# Editing a minibinder against a Bifidobacterium XRE family regulator

Our target is an XRE family transcriptional regulator from Bifidobacterium, or possibly one domain of it: MSAKSSKKGGLVTSEAELMRDNLRGEMARRHKTQEDIAKAIGCGRPLVNRKLNGEKDFTLGDMENIAAMLDMTFLQLLTLLLQPIDNIKQIRP

We start from this 74-residue minibinder: SGEEAKKVLRALAKIAERIKEEAKKNKDSSSAVEEEVERLKEMLKELMRDKEISVSEVIRIIRIIIELLKLIEN

Modelled complex:
């Protein structure tokens, strides 16, 4: 349901897809590459790419390591990645 | 491997329990809130047992908690 439902619902996408979009945006703002993530979570860049595309899920351990790379606490990163649940509704009043 | 992650899961469980207690104070009673909190607590217990905890599952739980918080604040 999660990855498959994003296009049919219209307004609502999966929470994981929103998190991935937010992560990509934060990477761009902080000038971080997929190689930086690969080093942070201890895997190859191909696996990072699959995780960013939703073919594999990030683990909480991955997020702990990414937060450390960004000089953030784990909780700070999670809060930031959850922020734009409402931003997908550009048409909201 | 995930000590910080487990701390977050424990914190989420405590928040869920607090939501249940706040919902009980409402005279209009929200048994649906209490049932959903029990489901969240069960989900969190199962996640605590996993070696690799999925972020998408945790995010889903957090979203449910946020929606429950909106319900009990009204």
């Amino acid at each position: 349901m999660s990855a498959k439902s994003s296009k049919k619902g219209g307004l609502v996408t999966s929470e994981a897809e929103l998190m991935r979009d937010n992560l990509r945006g934060e990477m761009a703002r902080r000038h971080k590459t997929q190689e930086d993530i690969a080093k942070a979570i201890g895997c190859g860049r191909p696996l990072v790419n699959r995780k960013l595309n939703g073919e594999k899920d990030f683990t909480l351990g991955d997020m702990e390591n990414i937060a450390a790379m960004l000089d953030m606490t784990f909780l700070q990163l999670l809060t930031l990645l959850l922020q734009p649940i409402d931003n997908i509704k550009q048409i909201r009043p | 491997s995930g000590e910080e992650a487990k701390k977050v899961l424990r914190a989420l469980a405590k928040i869920a329990e607090r939501i249940k207690e706040e919902a009980k104070k409402n005279k209009d009673s929200s048994s649906a809130v209490e049932e959903e909190v029990e489901r969240l607590k069960e989900m969190l217990k199962e996640l605590m047992r996993d070696k690799e905890i999925s972020v998408s599952e945790v995010i889903r739980i957090i979203r449910i908690i946020i929606e429950l918080l909106k319900l009990i604040e009204n």

On the target, the site offers hydrophobic side chains from helices, including M19, L60, M63, F74, L75, L78 and L82. Alongside them lie the acidic E15 and E64 and a loop running through D57, F58 and T59.

Every structure and binding outcome here is a computer prediction, and none has been measured. In each round, a script makes one or more swaps in the best binder so far, the incumbent.

## Round 1: A5L/K6N/V58L

With A5L/K6N/V58L, predicted binding is improved, and all three swaps are carried forward. The starting binder cannot be placed reliably, but now L5 in helix 1 rests against target L60, E64 and F74, while L58 in helix 3 meets the same L60 and F74. Binder N6 makes no lasting contact. The larger leucines plausibly cover that hydrophobic patch together, though we cannot credit any single swap.

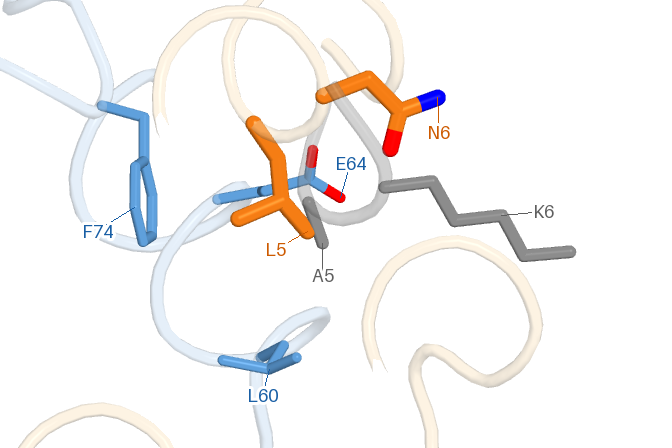
A5L/K6N near target L60, E64 and F74, with old side chains gray, new ones orange and target residues blue. The close-ups each come from a single predicted structure, whose polar contacts are dashed; the text counts only contacts that most of the models share.

## Round 2: K51S

K51S comes out far behind in the prediction. In the incumbent, this loop lysine hydrogen-bonds to target L60 and G61, backbone to backbone. With serine, the binder has no dependable placement. Serine has the same backbone groups, so the contacts don't explain the loss.

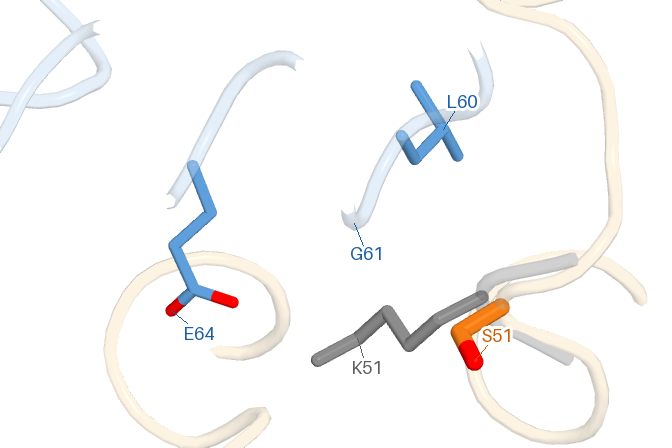
K51S beside target L60, G61 and E64.

## Round 3: E4M/L47F/L58Y

Predicted affinity is much lower for E4M/L47F/L58Y. Beforehand, binder E4 grazes target T73 and F74, binder L47 in helix 2 leans on target L60, and binder L58 covers L60 and F74. Afterward, no convincing complex forms. Two aromatic rings may crowd target L60, but the swaps aren't separated here.

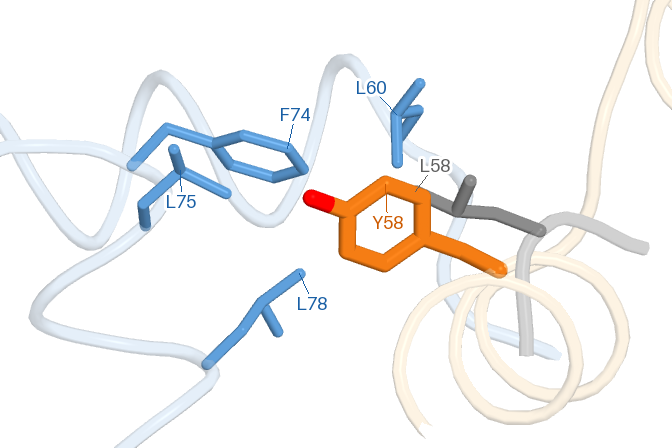
L58Y with target L60, F74, L75 and L78.

## Round 4: K51E/S56Y/L58V

Together, K51E/S56Y/L58V are expected to hurt badly. They alter the loop residue bonded to target L60 and G61, a serine skimming target A16 and D57, and the leucine on target L60 and F74. The binder's position becomes uncertain. Returning to the shorter valine may leave that patch underfilled, although either other swap could contribute.

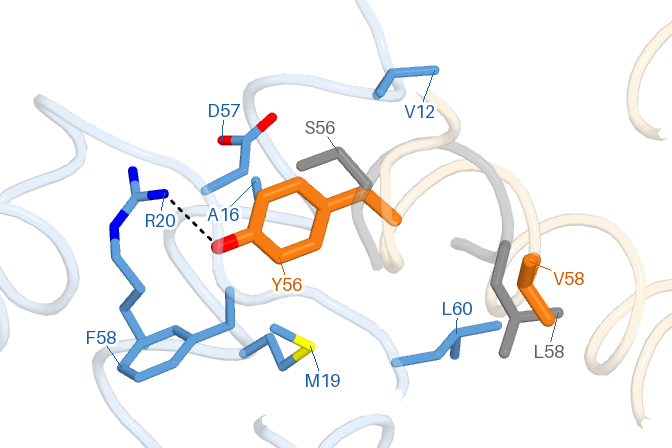
S56Y/L58V among target A16, M19, D57, F58 and L60.

## Round 5: E52L

E52L reduces predicted binding. The binder's loop glutamate only brushes target T59, yet with leucine the binder can no longer be placed with confidence. So slight a contact explains little; perhaps this position prefers a polar side chain facing water.

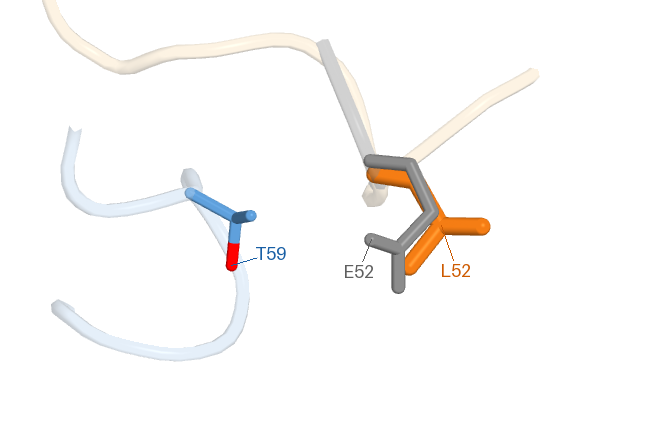
E52L next to target T59.

## Round 6: V55I

V55I comes out far ahead in the prediction and joins the incumbent. At the start of helix 3, valine contacts target M19, F58, L60 and M63 and makes a backbone hydrogen bond with F58. Isoleucine keeps all this except the L60 contact, and binder S54 gains a hydrogen bond to target D57. One extra carbon probably fills this hydrophobic pocket more snugly.

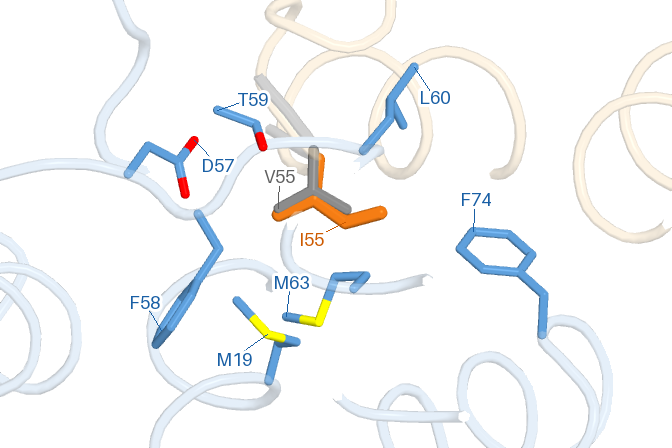
V55I among target M19, D57, F58, L60 and M63.

## Round 7: L47M

Predicted affinity is higher with L47M, so we keep it. Both side chains reach from helix 2 to target L60. Now binder I53 also settles against L60, while binder S54 loses its hydrogen bond to target D57. Flexible, unbranched methionine may let the binder close more neatly around that target leucine.

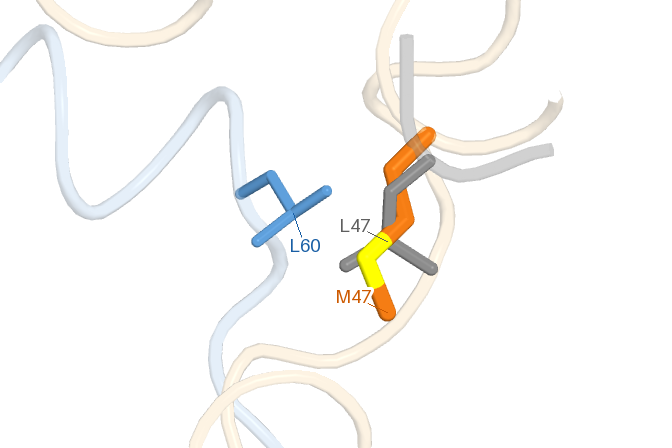
L47M beside target L60.

## Round 8: G2Q/S54D/S56L

For G2Q/S54D/S56L, predicted binding is sharply reduced. In the incumbent, loop residue S54 lies against target D57, while binder G2 just reaches target E64 and binder S56 skims target A16 and D57. The variant finds no reliable arrangement. Repulsion between the new aspartate and target D57 is a reasonable suspect, though not an isolated one.

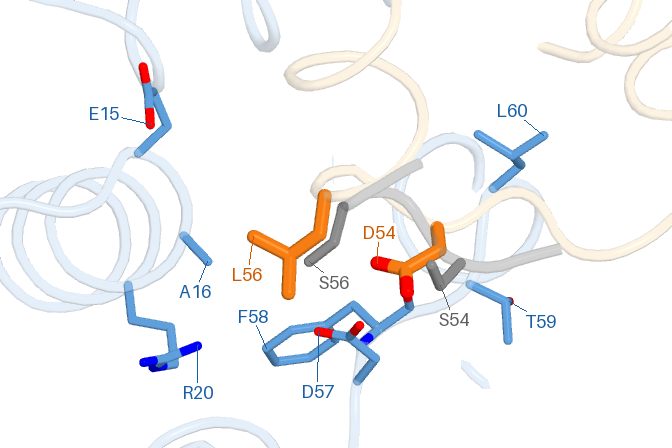
S54D/S56L, with the variant laid onto the incumbent's pose, near target A16, R20, D57 and T59.

## Round 9: M47F

M47F comes out behind in the prediction. Phenylalanine still touches target L60, and binder S54 and the backbone of binder S56 even gain hydrogen bonds to target D57. The contacts don't account for the decline. A rigid ring may simply fit here less comfortably than either methionine or leucine.

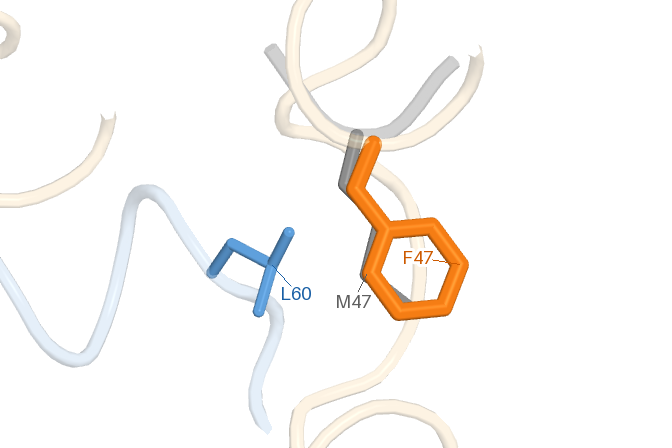
M47F beside target L60.

## Round 10: E4S/E36D/S56V

E4S/E36D/S56V leaves predicted binding essentially unchanged, and the incumbent stays. Binder position 4 trades light contact for a hydrogen bond to the backbone of target F74, and binder S54 bonds to target D57. The new valine only skims target V12, A16 and D57, and position 36 in helix 2 still has no consistent partner. Added hydrogen bonds bring no net gain here.

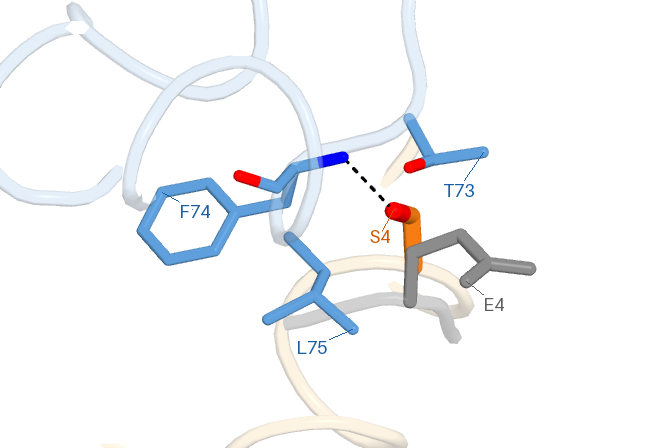
E4S near target T73, F74 and L75.

## Round 11: I55M

With I55M, predicted affinity is about the same, so isoleucine remains. Methionine preserves the contacts with target M19, F58 and M63, including the backbone bond, and also reaches target L60 and F74. The pocket seems to accept either hydrophobic residue larger than valine, without rewarding the longer reach.

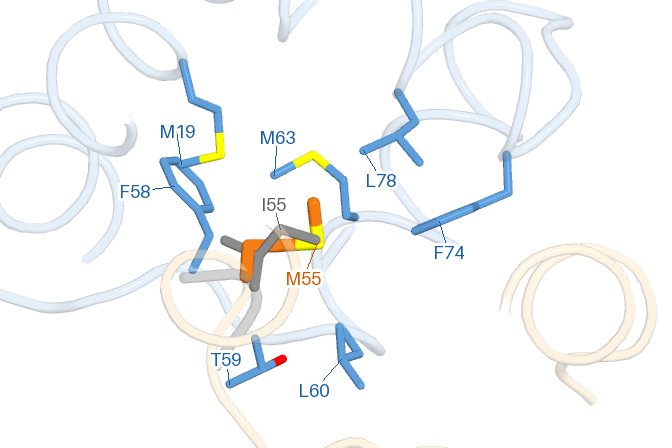
I55M among target M19, F58, L60, M63 and F74.

## Round 12: E4Q/K51Y/I62Q

The prediction puts E4Q/K51Y/I62Q far behind. In the incumbent, E4 is peripheral, the K51 backbone bonds to target T59, L60 and G61, and I62 in helix 3 presses on target L78. The variant has no well-defined placement. Polar glutamine is probably a poor partner for that leucine, but the loop swap could matter as much.

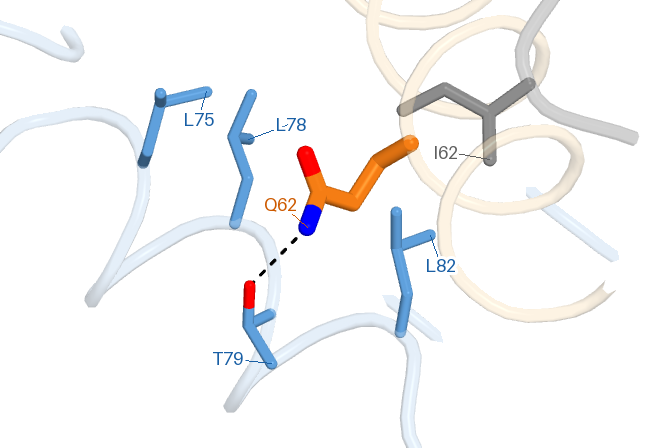
I62Q with target L75, L78, T79 and L82.

## Round 13: K14A

K14A is expected neither to help nor to hurt, and is not adopted. Neither residue at this helix 1 position holds a contact with the target, which fits the outcome. Binder S54 regains its bond to target D57, again without evident benefit.

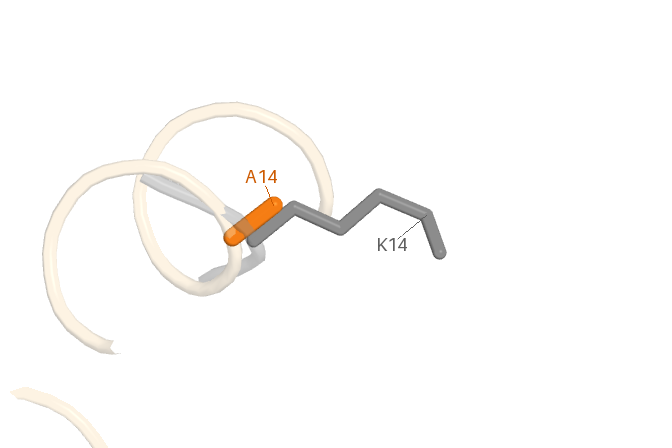
K14A, with no target residue close enough to draw.

## Round 14: K51V

Predicted affinity is lower with K51V. Valine keeps the backbone bonds to target L60 and G61 and nestles against G61, but the bond to target T59 disappears. Binder S54 and S56 gain bonds to target D57. Valine branches close to the backbone and might strain the loop, though the contacts don't settle the cause.

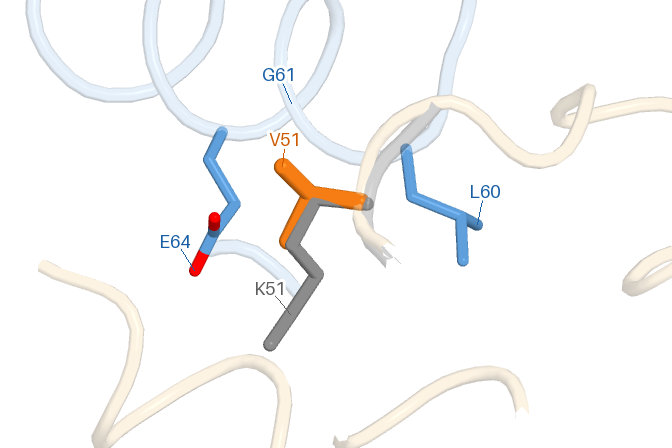
K51V beside target L60, G61 and E64.

## Round 15: L58A

L58A greatly reduces predicted binding. Where leucine covers target L60 and F74, alanine scarcely reaches L60. The binder shifts, and its K51 loses the backbone bond to target L60, although its S56 gains one to target D57. This lone swap suggests that the leucine's bulk seats the binder and keeps its loop aligned.

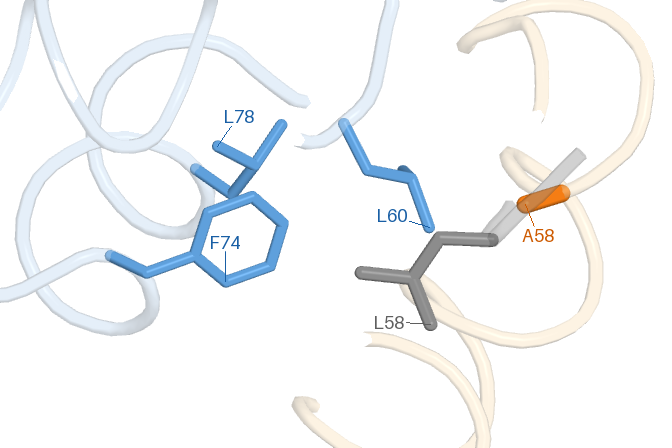
L58A with target L60, F74 and L78.

## Round 16: V8I/K51F/I53T

V8I/K51F/I53T comes out a long way behind in the prediction. Position 8 in helix 1 still meets target F74 and L75, and both loop residues keep their backbone pairing, with threonine still against target L60. However, position 51 loses its bond to target T59, and binder I55 leaves target M19. New contacts from binder E4 to target F74 and binder L58 to target L78 apparently don't compensate. We cannot single out one swap.

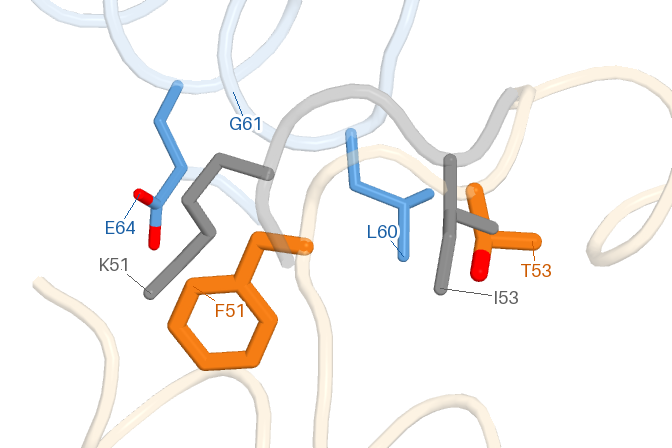
K51F/I53T near target L60, G61 and E64.

## Round 17: E52S

Predicted binding is roughly unchanged by E52S, so glutamate stays. Both residues make only glancing contact with target T59. Given the setback with leucine, we can infer that this loop position favors polarity without needing a charge.

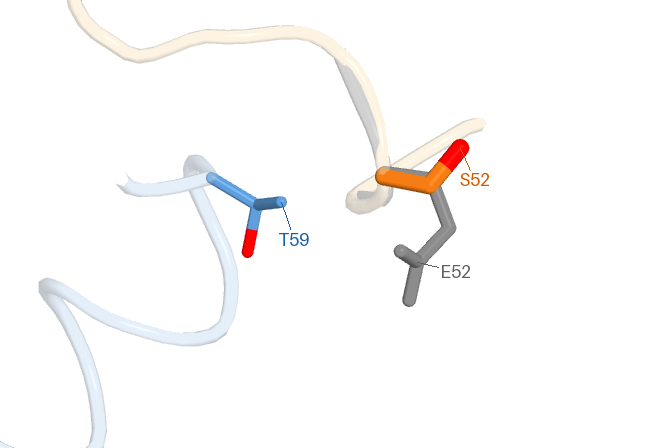
E52S next to target T59.

## Round 18: K51P

K51P comes out about level in the prediction, and the incumbent stands. Proline keeps the backbone bonds to target L60 and G61 and drops the one to T59. So neither that bond nor lysine's charge appears essential, and losing the bond is unlikely to explain valine's result alone. Loop shape may be what matters.

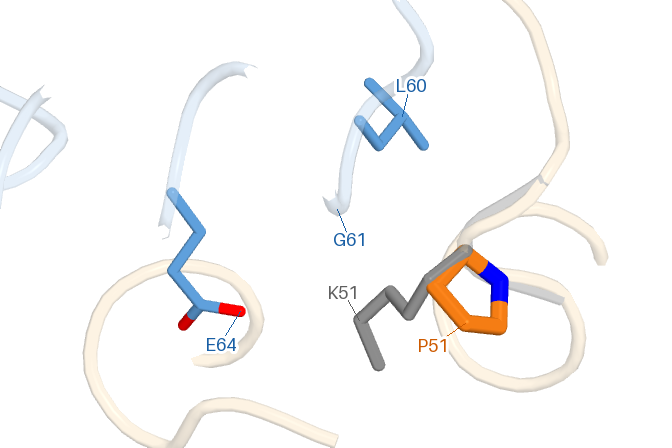
K51P beside target L60, G61 and E64.

## What this target wants from a binder

The best design carries A5L/K6N/L47M/V55I/V58L and comes out far ahead of the start in the prediction, with a confidently modelled interface: SGEELNKVLRALAKIAERIKEEAKKNKDSSSAVEEEVERLKEMLKEMMRDKEISISELIRIIRIIIELLKLIEN

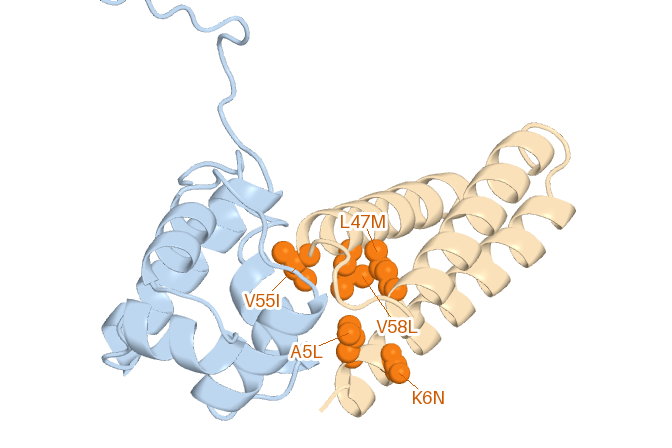
The final complex, with the target pale blue, the binder pale orange and side chains changed from the start as orange spheres.

The predictions favor aliphatic side chains surrounding target L60: binder L5, M47, I53 and L58, with both leucines also covering target F74. Position 47 does best with methionine, and position 55 prefers isoleucine or methionine to valine against target M19, F58 and M63. Binder V8, I59 and I62 extend the hydrophobic surface to target L75, L82 and L78, respectively, and binder R63 forms a salt bridge with target E15, though none is tested alone.

The predictions also favor backbone hydrogen bonds from binder positions 51, 53 and 55 to the target's F58 to G61 stretch, with lysine or proline at 51 and a polar residue at 52. In the binder, they argue against alanine at 58, phenylalanine at 47, serine or valine at 51, leucine at 52 and, more tentatively, aspartate at 54. Extra hydrogen bonds to target D57 bring no consistent predicted gain; well-sized hydrophobic side chains and a well-seated loop appear to count for more.